The binder covers a surface of Shewmr7_3366, a UPF0231 protein from Shewanella sp., where helices, strands and loops bring nonpolar side chains together with many acidic ones. It is an 88-residue minibinder, and each mutant is made from, and compared with, the running best. All structures and binding outcomes here are computed predictions, not laboratory measurements.

Target sequence: MEYEFRRNSLTGTYLASFSMDHEVLGQWFSEELGPELAKIQQVLDIIKDIQAGKRDSWRLIGGDLTLDLDEEQARIYANALGFEQEYELEESMSLYDAESEAYCGLEDLEEALLSWYKFVEKGR

Starting binder: SDEEEERELEEELRKIGVEVIPEKGRVVLDLNPKNVTILELITNPEARRLLRRLLEFYHRRGVDRVEFRRPSGSFVVYIAKVLRKLRQ

The first mutant carries R84A, in binder helix 4. The starting design has no reliable placement on the target, so Arg84 has no assignable partners. Predicted binding is equally poor with alanine. The binder remains unplaced, and the start stays the running best.

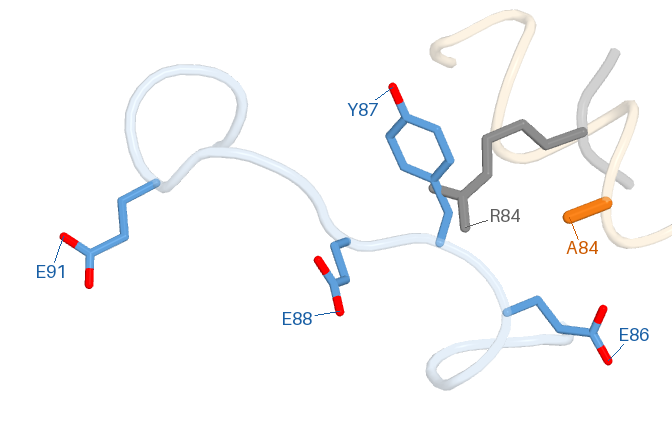
R84A near target Glu86, Tyr87, Glu88 and Glu91, with the old side chain gray, the new one orange and target residues blue. The close-ups each come from a single predicted structure, whose polar contacts are dashed; a bond that most other predictions lack is treated as absent in the text.

R84E reverses the charge of the same arginine. Computed binding stays just as poor, and the change is dropped. Without a defined interface, the result says little about what this position prefers.

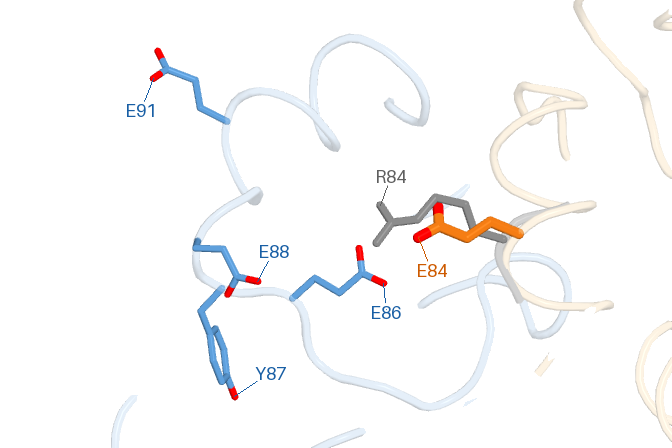
R84E near target Glu86, Tyr87, Glu88 and Glu91.

T37K replaces a loop threonine, likewise without assignable contacts. This mutant is predicted to bind more tightly and becomes the running best. Lys37 rests against target Gly63 and forms a salt bridge with target Asp64, which may help an unsettled binder find its position.

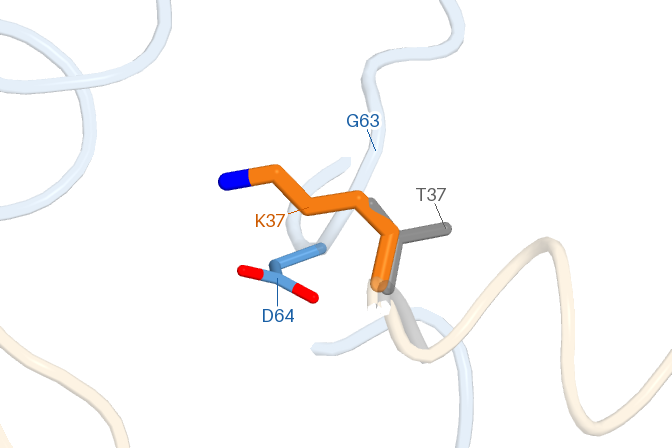
T37K beside target Gly63 and Asp64.

F75I alters strand 4, where Phe75 contacts target Val24, Gln27, Leu65, Ala78 and Ser100. Computed binding goes up, and the change is kept. Ile75 touches only target Leu65 and Ser100, but binder Val82 and Lys85 now reach target Ala80, and the backbone of binder Ser74 hydrogen-bonds to target Gln27. Binder Lys81 loses its salt bridge to target Asp97. The smaller side chain probably lets the surrounding surfaces fit together better.

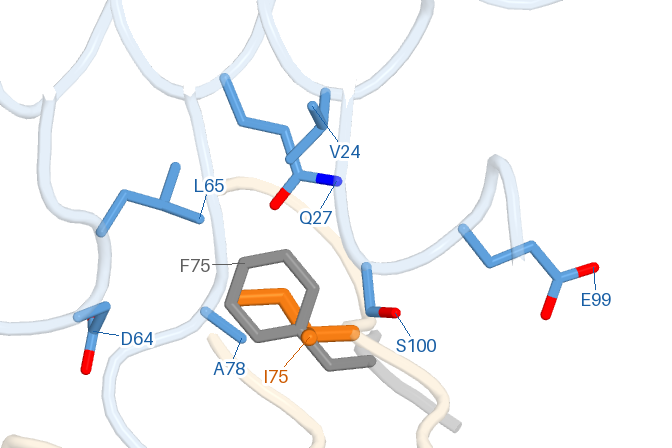
F75I among target Val24, Gln27, Leu65, Ala78 and Ser100.

K85R exchanges the helix 4 lysine that lies against target Ala80. Predicted binding is probably weaker, so lysine stays. Arginine keeps that contact, while elsewhere binder Arg26 pairs with target Asp97, binder Tyr78 hydrogen-bonds to the backbone of target Ser92, and binder Ile75 trades target Ser100 for Ala78. These shifts do not explain a decline.

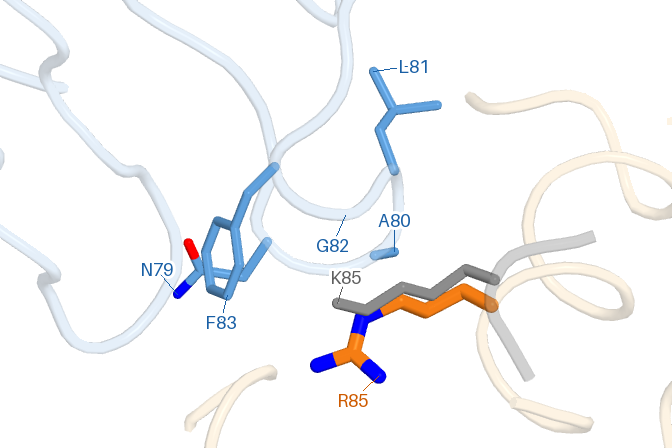
K85R beside the target segment from Asn79 to Phe83.

S72K replaces a loop serine that touches and hydrogen-bonds to target Glu31. Expected affinity is about the same, and the running best stands. Lys72 still touches the glutamate but forms neither a hydrogen bond nor a salt bridge with it. Neighbouring opposite charges do not necessarily pair.

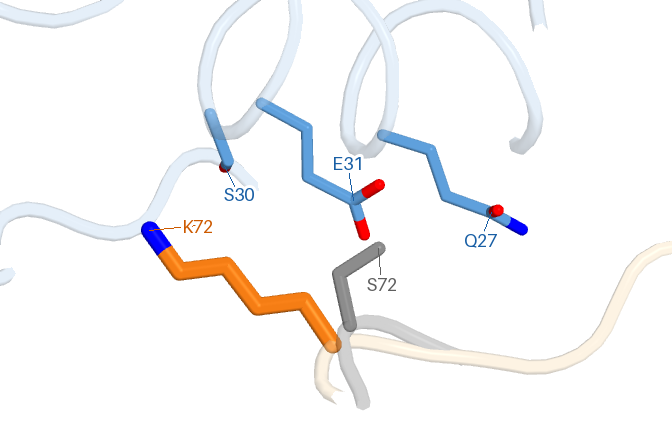
S72K with target Gln27, Ser30 and Glu31.

R84A is tried again, now that Arg84 forms salt bridges with target Glu86 and Glu88. The change is expected to enhance affinity and is carried forward. Ala84 has no persistent partner, so the contacts do not explain the gain. Possibly the bridges did not repay the cost of immobilizing and desolvating arginine, or alanine steadies the helix; neither benefit would have sufficed in the unplaced starting design.

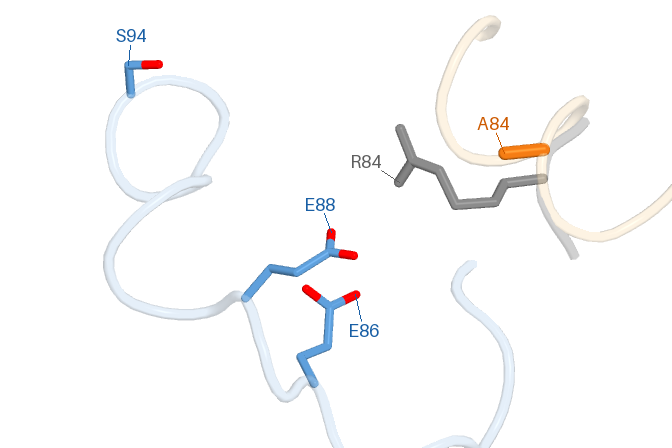
R84A with target Glu86, Glu88 and Ser94.

K81L affects a helix 4 lysine that leans on target Leu81 and hydrogen-bonds to the backbone of target Leu95. The mutant is predicted to bind more weakly and is set aside. The new leucine touches target Leu81, Leu95 and Tyr96, but its side chain cannot donate a hydrogen bond, and binder Arg65 loses its salt bridge to target Glu99. These losses appear to outweigh both the added packing and new links from binder Lys85 and Gln88 to target Glu86.

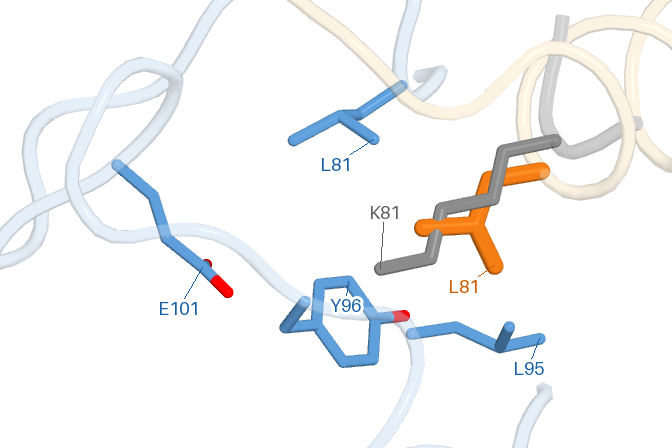
K81L among target Leu81, Leu95, Tyr96 and Glu101.

K37T restores the original loop residue, removing the lysine that contacts target Gly63 and pairs with target Asp64. Computed binding goes up, and threonine is retained. Thr37 keeps only the glycine contact. Binder Ile75 now meets target Gln27 and binder Val77 meets target Ser100, while binder Arg70 and Ser74 lose hydrogen bonds to that glutamine. Lysine's value seems to depend on context: with F75I+R84A present, threonine may let strand 4 sit more favorably.

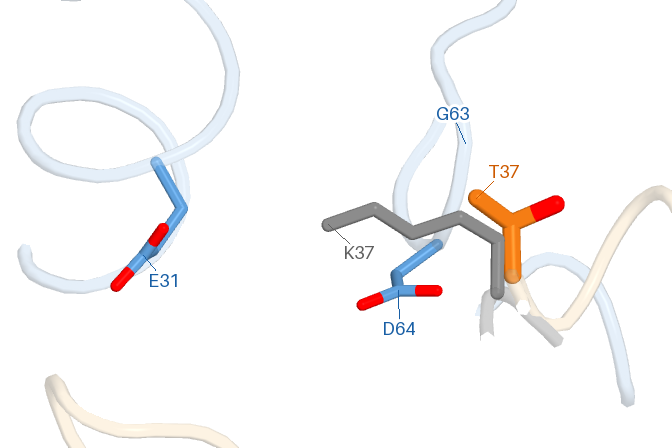
K37T with target Glu31, Gly63 and Asp64.

R65K shortens a strand 3 side chain that bridges to target Asp97 and Glu99. Predicted binding is essentially unchanged, and arginine remains. Lys65 pairs with the glutamate alone. A new salt bridge from binder Lys85 to target Glu84 and a restored backbone hydrogen bond from binder Ser74 to target Gln27 may compensate.

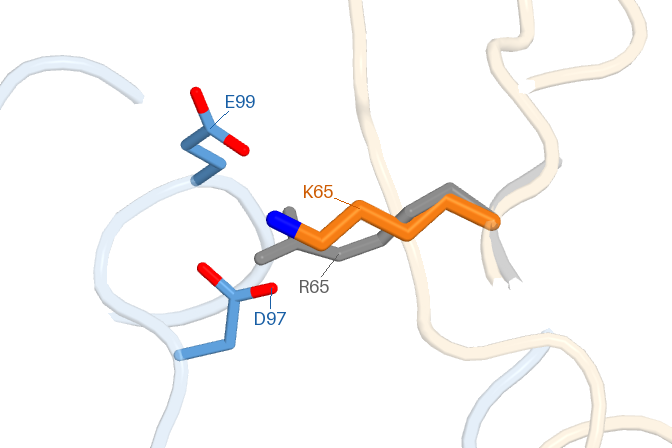
R65K facing target Asp97 and Glu99.

Y78P removes a strand 4 ring that lies against target Leu95 and Asp97. Computed binding holds roughly level, so the change is not adopted. Pro78 retains the aspartate contact, and binder Lys85 gains a salt bridge to target Glu84. The aromatic ring appears dispensable, even though proline often suits strands poorly.

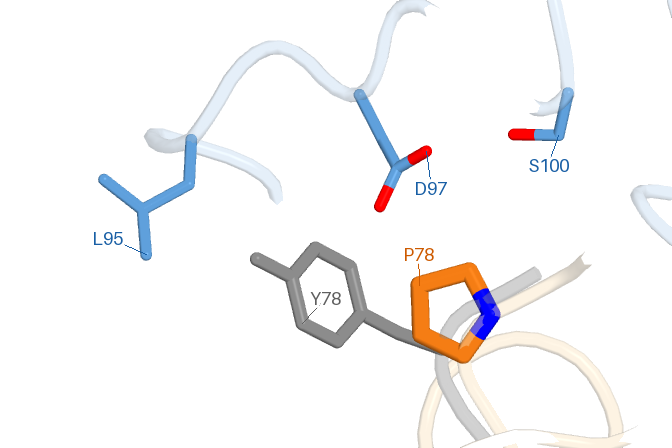
Y78P with target Leu95, Asp97 and Ser100.

V76S, also in strand 4, replaces a valine in contact with target Glu99. Tighter binding is predicted, making this mutant the running best. Ser76 preserves the contact and adds a hydrogen bond to the same glutamate. A hydroxyl is likely a better neighbour for a carboxylate than valine's methyl groups, which displace water without replacing its hydrogen bonds.

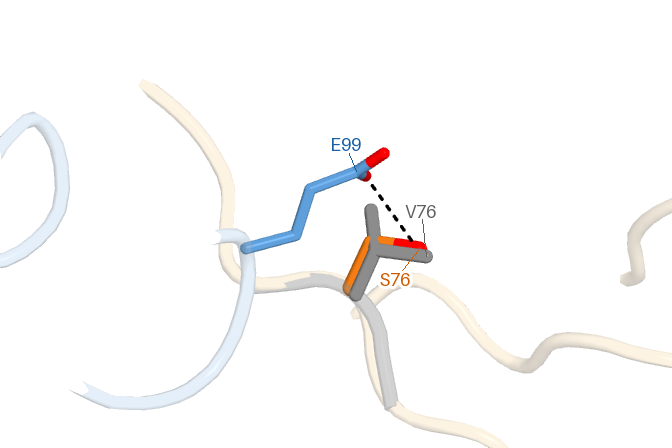
V76S beside target Glu99.

K85R is tested in this newer background, where Lys85 touches target Leu81. There is no appreciable effect on predicted affinity, and lysine is kept. Arg85 reaches target Gly82 as well as Leu81, but the extra contact seems to add little.

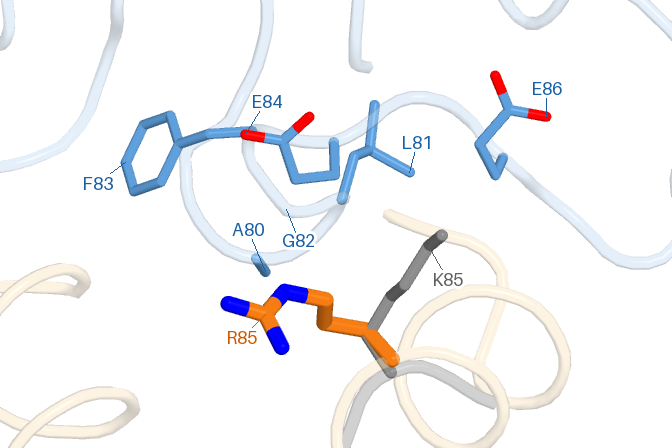
K85R near target Ala80, Leu81, Gly82 and Glu84.

I75Y changes the strand 4 isoleucine that rests on target Leu65. Computed binding goes down sharply, and isoleucine stays. Tyr75 contacts target Asp64, Leu65 and Ala78, while binder Ser76 loses its packing against target Glu99. Phenylalanine also fares worse than isoleucine here, suggesting that an aromatic ring is too bulky for the neighbouring residues to seat well. Burying tyrosine's hydroxyl may impose a further cost.

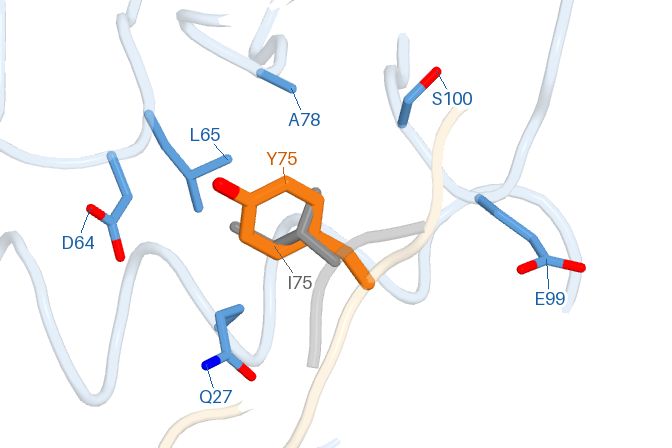
I75Y among target Asp64, Leu65, Ala78 and Glu99.

S72L substitutes the loop serine that hydrogen-bonds to target Glu31. The mutant is predicted to bind about as tightly as the running best and is not taken forward. Leu72 contacts target Leu15, Ser30 and Glu31 and bonds to the glutamate through its backbone, while binder Arg70 gains polar links to target Gln27 and Glu31. With serine, lysine and leucine faring alike, this position appears tolerant.

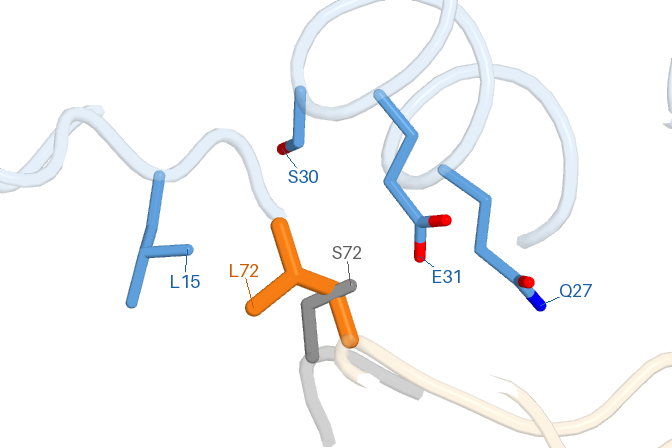
S72L with target Leu15, Gln27, Ser30 and Glu31.

The best design overall is F75I+V76S+R84A, with position 37 back at threonine. It is predicted to bind far more tightly than the start, through a confidently modelled interface.

Final binder: SDEEEERELEEELRKIGVEVIPEKGRVVLDLNPKNVTILELITNPEARRLLRRLLEFYHRRGVDRVEFRRPSGSISVYIAKVLAKLRQ

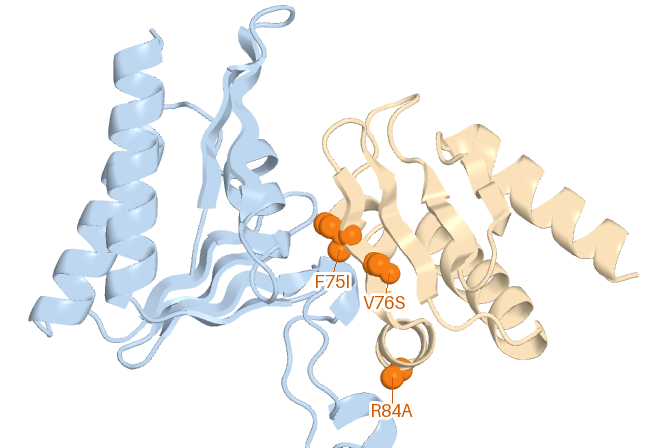
The final complex, with the target pale blue, the binder pale orange and side chains that differ from the start as orange spheres.

The predictions favor a binder that combines compact nonpolar packing with well-placed hydrogen-bond donors. Binder Ile38 and Leu39 make backbone hydrogen bonds with target Gly63 and, together with binder Ile42, Phe68, Val77 and Val82, cover target Asn79, Ala80, Leu81 and Phe83. Binder Arg70 pairs with target Asp64. These binder positions are not varied, so their roles rest on the modelled structure alone.

Among the binder positions tested, the predictions favor a branched aliphatic residue at 75 against target Leu65, a small hydroxyl at 76 for target Glu99, and lysine at 81 to reach the backbone of target Leu95. Either arginine or lysine serves at 65, opposite target Glu99. Once the interface is established, alanine is preferred to arginine at 84 and threonine to lysine at 37, whereas 72 and 78 are permissive and arginine offers no advantage at 85. The changes to avoid are an aromatic ring at 75, a nonpolar replacement such as leucine at 81, and any chosen only for extra contacts or salt bridges, which do not reliably raise predicted affinity even on this acidic surface.